# Nanobody design review: RQC P-site tRNA stabilizing factor

Target, the bacterial RQC P-site tRNA stabilizing factor: MRLDKFLKVSRLIKRRTVANEACDAGRVLVNGKTAKASLNVKNGDILEIQFGNKTVKAEILDVKDTAKKDEAKELFRYL

Starting binder, a 122-residue nanobody (VHH): QVQLVESGGGLVQAGASLRLSCAASGSIESYDLGAMGWYRQAPGKQRELVAAIYLVGDYTNYADSVKGRFTISRDRAKNMVYLQMNSLKPEDTAVYYCNFAGLGDGEGYDSWGQGTQVTVSS

Co-folded model of the target and the binder:
Amino acid sequence: MRLDKFLKVSRLIKRRTVANEACDAGRVLVNGKTAKASLNVKNGDILEIQFGNKTVKAEILDVKDTAKKDEAKELFRYL
Amino acid sequence: QVQLVESGGGLVQAGASLRLSCAASGSIESYDLGAMGWYRQAPGKQRELVAAIYLVGDYTNYADSVKGRFTISRDRAKNMVYLQMNSLKPEDTAVYYCNFAGLGDGEGYDSWGQGTQVTVSS
């Protein structure tokens, strides 16, 4: 699954276009490396998303094509 | 776009409790990723994170020095964030700042309140 799609499906970033732009701006890291929006992600990958003065760090738990709001929280865990 | 107003600071003795409130104006839910939080700054020190609450899932994070004593919470309907501070110590003396951090429309965003003084006397 593409990184930008996972960010949207998990609701870590609400809109896919914003997830794509954040990757292009170098704000999203996968396993410590800046990642393109097209990077395929898998269970166990470590995400870092930079926004304002904060960085959110999360582990991917389950890669799904679609998820409801309550299910989306189960696709990752905050670190 | 987000304005933050803190209240609830004051002078208390060690062991007392205080509850800080932060009112947010504007729609924090319009951001694609967001977090509210409390920071503090003592004289001559750098501003440090105290507690944060992430808007997705209401996940909370605390500085080690306040774990078990402080609780961050929010009221979504009122656009409020609270910091319940129990078992206060003189080391907690600082100006406490409410913060919003967000991601939207290609940019990171920060907004800060003006701060509220908390003084804990021994």

Numbering is sequential along each chain, not an antibody scheme. All structures and outcomes here were predicted computationally, and none was measured.

The site on the target included the I13, K14 and R15 loop, helix residue V18, strand residues I49, F51 and K54 around the G52 and N53 turn, and Y78 near the C-terminus. The binder met it with all three CDRs and framework Y39. Each variant was compared with the baseline, the best design up to that point.

## 1. A101->S

Variant A101->S gave a large gain in predicted affinity and became the baseline. In CDR3, serine kept alanine's packing against target F51 and K54 and added a hydrogen bond to K54, while binder Y39 lost its own bond to that lysine. A small hydroxyl plausibly suited a snug spot beside a charged amine, though this exchange hardly explained the size of the gain.

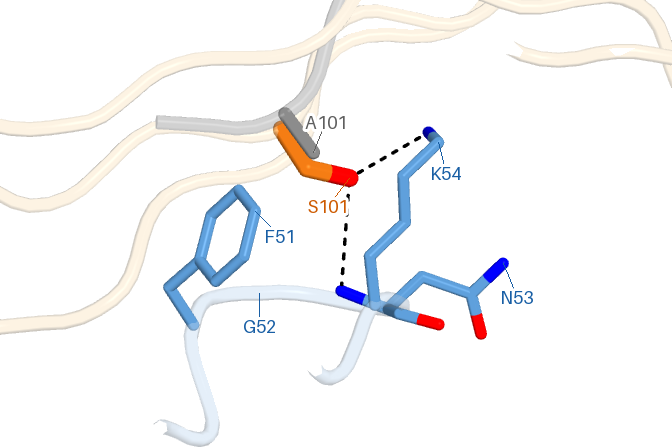
A101->S with target F51, G52, N53 and K54, showing the old side chain in gray, the new one in orange and target residues in blue. Each close-up shows one of several predicted models, with close polar atoms joined by dashes; only those that persist from model to model count as bonds in the text.

## 2. E29->D

The E29->D variant was predicted to perform on par with the baseline and was not kept. This CDR1 residue hydrogen-bonded to target K14 through its backbone both before and after, which probably made the length of the acidic side chain unimportant.

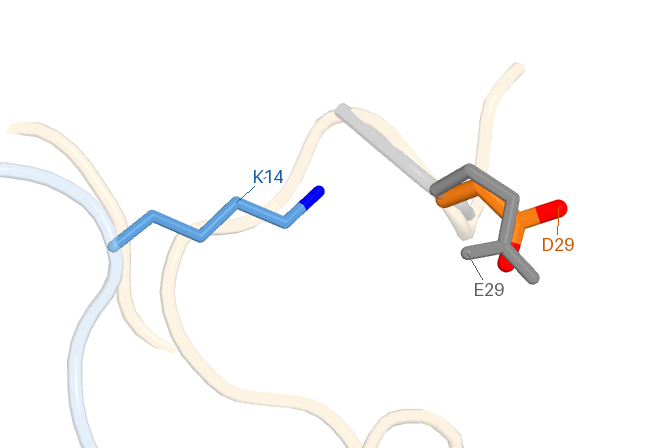
E29->D with target K14.

## 3. D32->S

With D32->S, the modelled interaction was undermined. The CDR1 aspartate had packed against target K14, R15 and V18, forming a salt bridge with R15 and a hydrogen bond to its backbone. Serine retained the backbone pairing with K14 and the packing on K14 and V18, but lost every R15 contact. A short, neutral side chain apparently could not replace the carboxylate on this basic loop.

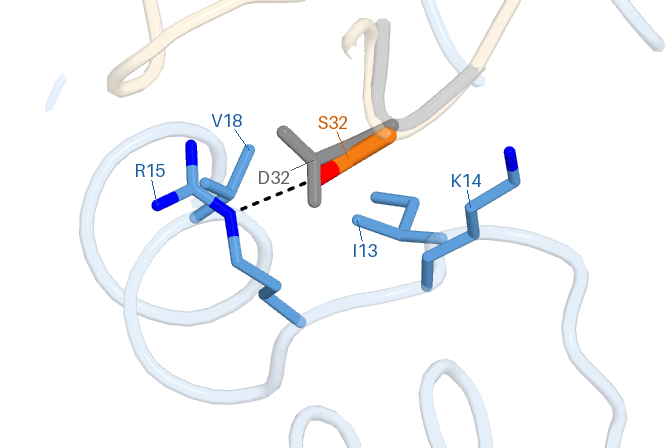
D32->S with target I13, K14, R15 and V18.

## 4. G104->K

Swapped into the baseline, G104->K severely impaired predicted binding. The CDR3 glycine had only grazed target V18. Lysine found no stable partner, and the backbone bond from binder G106 to target E21 disappeared. The loop may have needed glycine's flexibility, or the positive charge may have sat poorly near target R15.

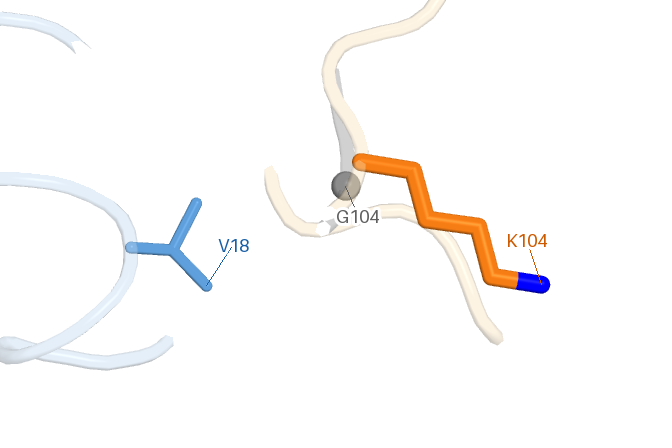
G104->K with target V18.

## 5. L33->G + G57->H + L103->Y

Once L33->G + G57->H + L103->Y was made, the binder was expected to grip far more loosely than the baseline. In CDR1, glycine gave up leucine's packing on target I49 and F51. In CDR3, tyrosine left target I13 and V18 for R27 and F51. CDR2 histidine gained contacts with target R11, F76 and Y78, although binder V56 lost its bond to Y78. Disrupted hydrophobic packing was a likely cost, but no substitution was tested alone.

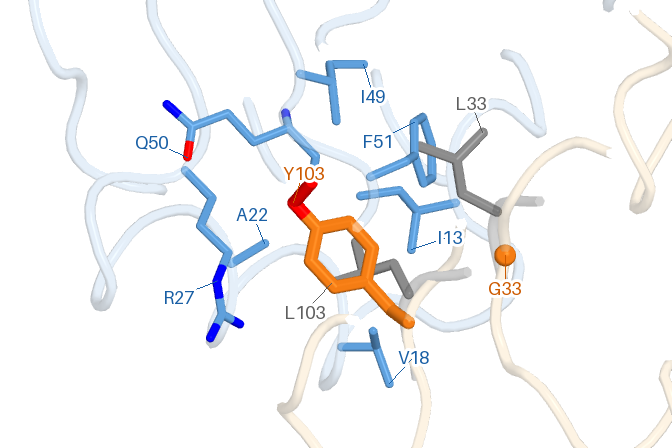
L103->Y and L33->G with target I13, V18, A22, R27, I49 and F51.

## 6. G34->R + G102->D + L103->P

The complex with G34->R + G102->D + L103->P was predicted to be much weaker than the baseline's, and it could not be modelled reliably. The glycines, in CDR1 and CDR3, had both skimmed target F51, while L103 had rested against target I13 and V18. Charged side chains beside an aromatic ring, or a proline constraining CDR3, could each have spoiled the fit.

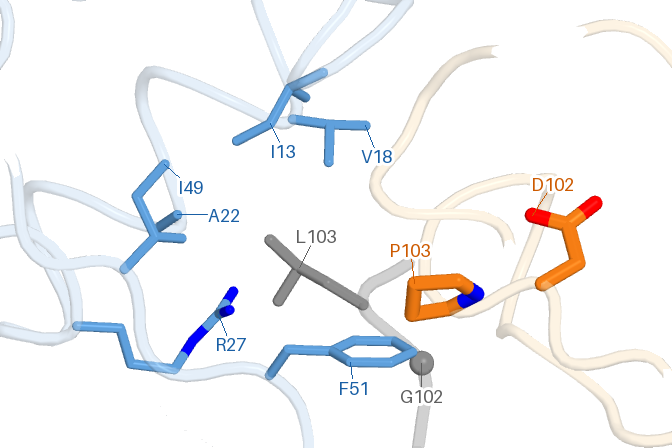
L103->P and G102->D with target I13, V18, A22, R27, I49 and F51.

## 7. D32->F

Variant D32->F brought a large loss of predicted affinity. Phenylalanine kept the backbone pairing with target K14 and lay against R15 and V18, but lost aspartate's salt bridge and hydrogen bond to R15. Binder D105 also lost its salt bridge to R15, and G106 its bond to target E21. Taken with the serine result, this suggested that position 32 needed its charge and that bulk did further harm.

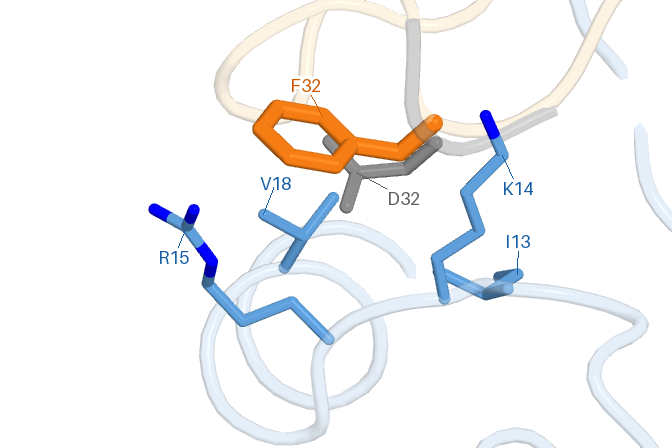
D32->F with target I13, K14, R15 and V18.

## 8. G108->Y

Against the target, the G108->Y variant performed far worse than the baseline in the predictions. Where the CDR3 glycine had brushed target R27 and G52, tyrosine packed against R27, Q50 and F51 and hydrogen-bonded to R27 and the Q50 backbone. However, binder Y39 lost its bond to target N53, and D110 its packing there. The ring may have won its contacts by displacing the binder from that turn.

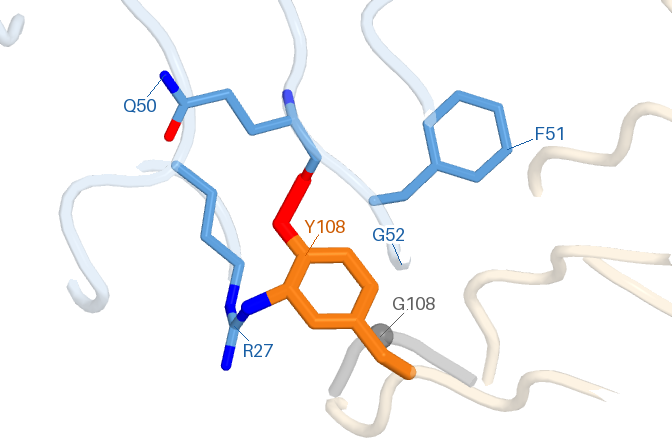
G108->Y with target R27, Q50, F51 and G52.

## 9. G34->P

Because of G34->P, the predicted interaction was badly undermined, and no dependable binding mode emerged. The glycine had made only marginal contact with target F51, between binder L33 and A35, which both packed on that ring. Any larger residue might have crowded this stretch of CDR1 or forced its backbone into another shape.

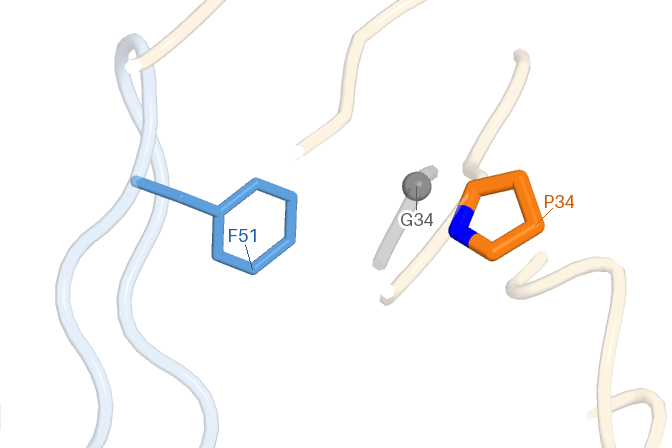
G34->P with target F51.

## 10. E107->G

Introduced into the baseline, E107->G boosted predicted binding and was carried forward. Both glutamate and glycine made only slight contact with target R27, so the contacts did not explain the gain, though glycine may have relaxed CDR3. The bond from binder G106 to target E21 vanished, suggesting that its loss alone had not caused the earlier setbacks.

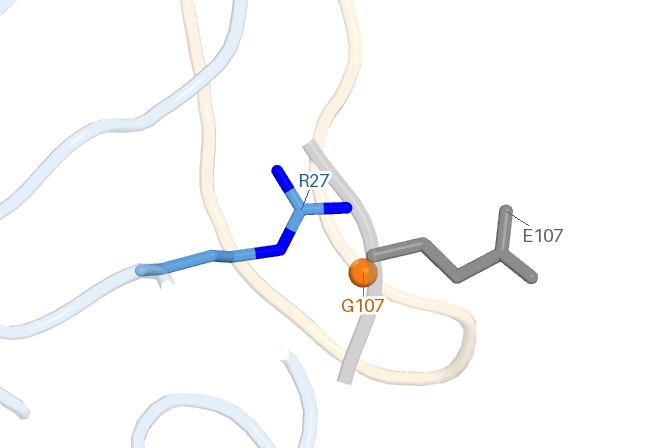
E107->G with target R27.

## 11. D32->S + L33->G + Y109->L

With D32->S + L33->G + Y109->L in place, the binder was expected to hold the target more loosely than the baseline did. Serine touched target I13 and bonded to the K14 backbone but lost the R15 salt bridge. Glycine again gave up the packing on target I49 and F51, and binder A35 and Y54 also left F51. CDR3 position 109 stayed peripheral, near target G52. D32->S had been harmful alone, while the others' shares remained unresolved.

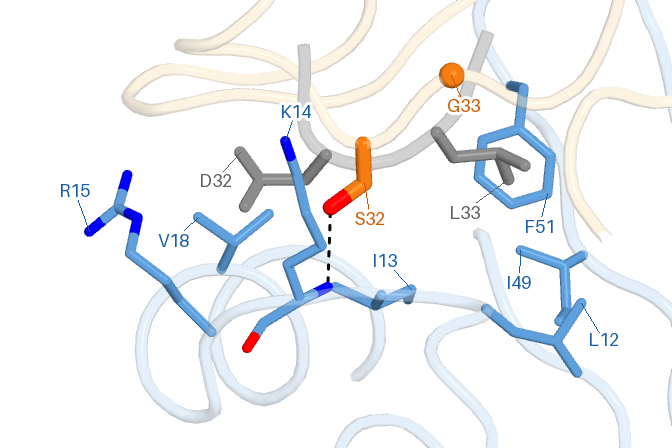
D32->S and L33->G with target I13, K14, R15, V18, I49 and F51.

## 12. M36->F + Y54->N + G108->S

The complex with M36->F + Y54->N + G108->S was predicted to be tighter, and all three substitutions entered the baseline. In CDR2, asparagine traded tyrosine's contacts with target F51, T55 and V56 for a hydrogen bond to Y78, which binder V56 stopped bonding to. S108 bonded to the target G52 backbone, and binder S101 gained a bond to N53. CDR1 position 36 remained barely in contact with target K54. Small polar groups may have suited these edges, but this variant could not apportion the credit.

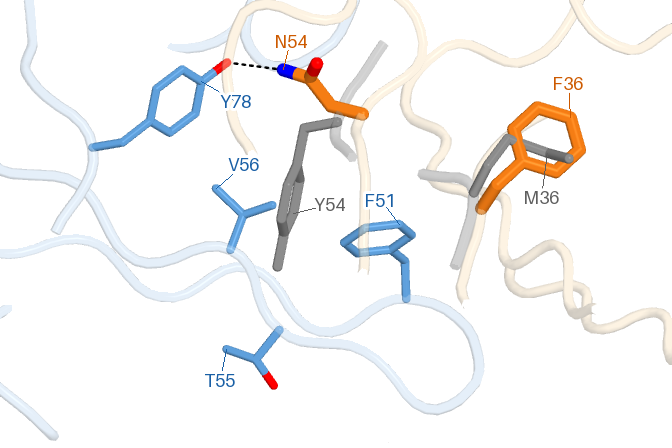
Y54->N and M36->F with target F51, T55, V56 and Y78.

## 13. G37->P + D105->L + S108->N

Variant G37->P + D105->L + S108->N showed a loss of predicted affinity. In CDR3, leucine replaced the salt bridge to target R15 with packing on R15 and V18, while asparagine kept the G52 bond and added contacts with R27 and F51. CDR1 proline pressed against target K54, which lost its contacts with binder A35 and N99. The added packing seemingly did not repay the lost polar interactions.

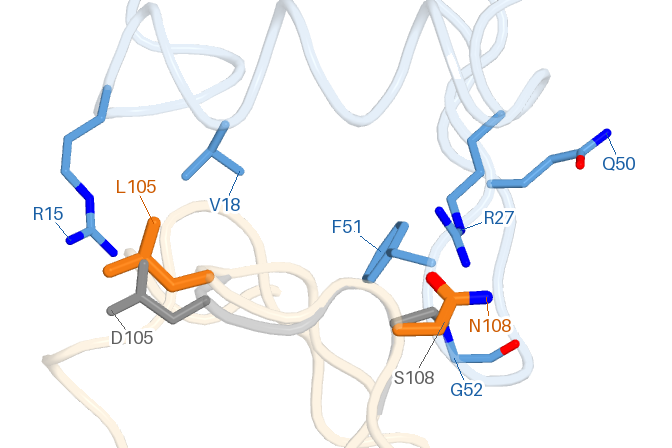
S108->N and D105->L with target R15, V18, R27, Q50, F51 and G52.

## 14. G34->Y + G102->Y + S108->T

The G34->Y + G102->Y + S108->T variant fared far worse than the baseline in the predictions and yielded no trustworthy complex. Two aromatic rings replaced glycines bordering target F51, and threonine added a branch to the residue that had bonded to target G52. Crowding was plausible, consistent with the other position 34 variants, but the effects were not separable.

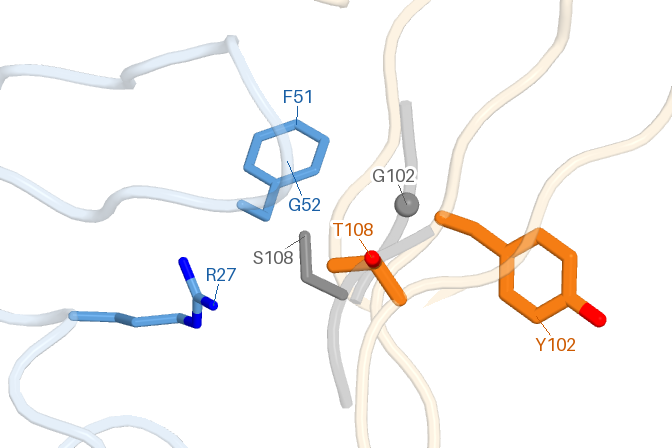
S108->T and G102->Y with target R27, F51 and G52.

## 15. D110->G

D110->G left the modelled interaction about as strong and was not adopted. The CDR3 aspartate had packed on target G52 and N53 and bonded to N53, whereas glycine scarcely reached either. Binder S101 also lost its bonds to N53 and K54. New contacts, including binder L33 with target I13 and Y39 with the N53 backbone, may have compensated.

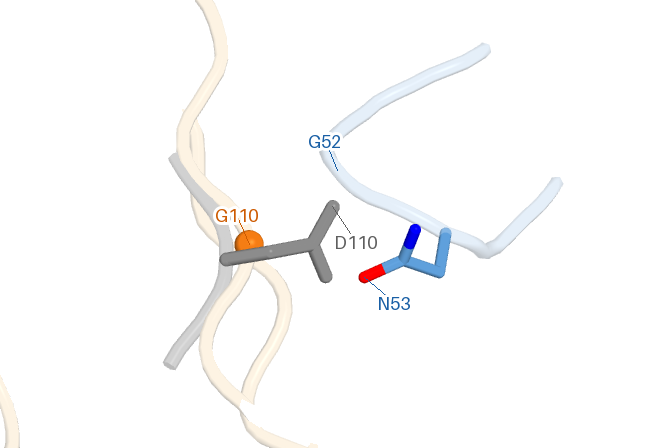
D110->G with target G52 and N53.

## 16. S101->F

Placed in the baseline, S101->F sharply impaired predicted binding, leaving no credible docked arrangement. Serine had nestled against target F51 and K54 and bonded to N53 and K54. Phenylalanine lacked the hydroxyl and was probably too large for a space that had accommodated alanine and serine.

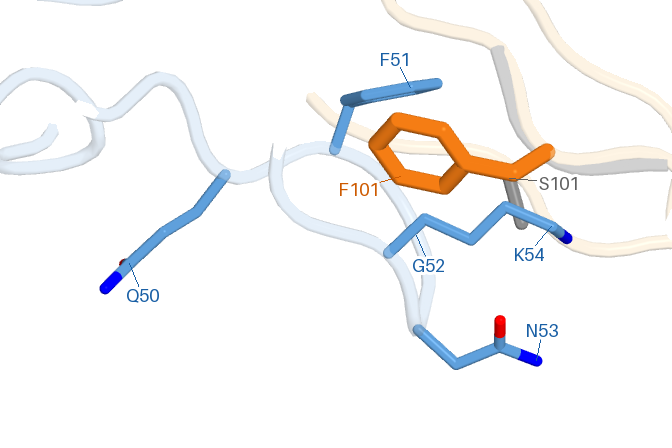
S101->F laid onto the earlier design's pose, with target Q50, F51, G52, N53 and K54.

## 17. S108->G

After S108->G, the binder was expected to grip about as tightly as the baseline, which stayed unchanged. The reversion removed the bond to the target G52 backbone and the one from binder S101 to N53, while binder Y39 gained packing on K54. Those bonds thus seemed dispensable, and the gain in variant 12 more likely came from M36->F, Y54->N or both.

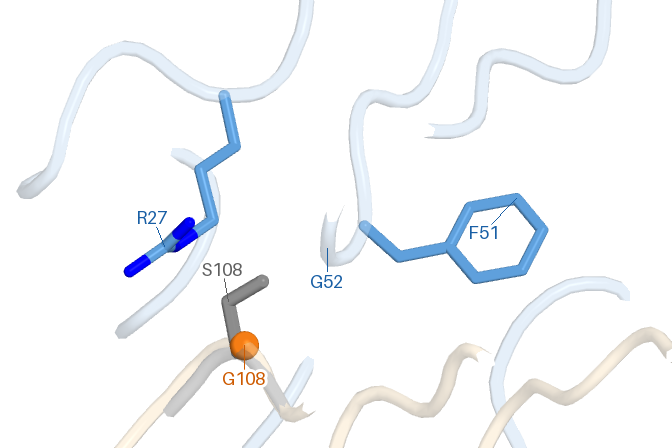
S108->G with target R27, F51 and G52.

## The best design and what the target wants

Variant 12 was the best overall, carrying M36->F + Y54->N + A101->S + E107->G + G108->S. Its interface was modelled with confidence, and its predicted binding was far better than the starting design's.

Final binder: QVQLVESGGGLVQAGASLRLSCAASGSIESYDLGAFGWYRQAPGKQRELVAAINLVGDYTNYADSVKGRFTISRDRAKNMVYLQMNSLKPEDTAVYYCNFSGLGDGGSYDSWGQGTQVTVSS

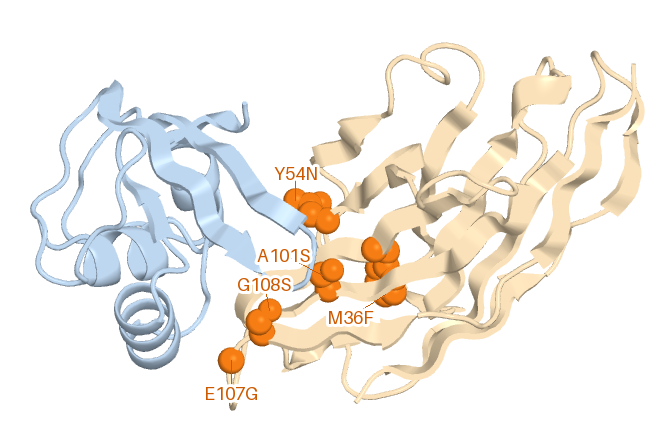
The whole final complex, with the target in pale blue, the binder in pale orange and side chains that differ from the start as orange spheres.

The predictions favored acidic residues facing the target's basic loop. Binder D32 was the best supported, while D105, which also paired with R15, was changed only in combination. They also favored keeping binder L33 on target I49 and F51, and L103 on I13 and V18, again on evidence from combined substitutions.

Beside target F51 and K54, the predictions preferred a small side chain at binder position 101, with serine the best tried. Glycine was preferred at 34, 104 and 107, and tentatively at 102. Position 108 accepted glycine or serine, and 29 and 110 tolerated the changes tried. Binder F36 and N54 were worth retaining together.

The changes to avoid were those that removed the acids near R15, stripped the leucine packing, or put bulky residues or proline where the binder passed close to F51 and the adjoining turn. In these models, extra contacts were no guarantee of tighter binding.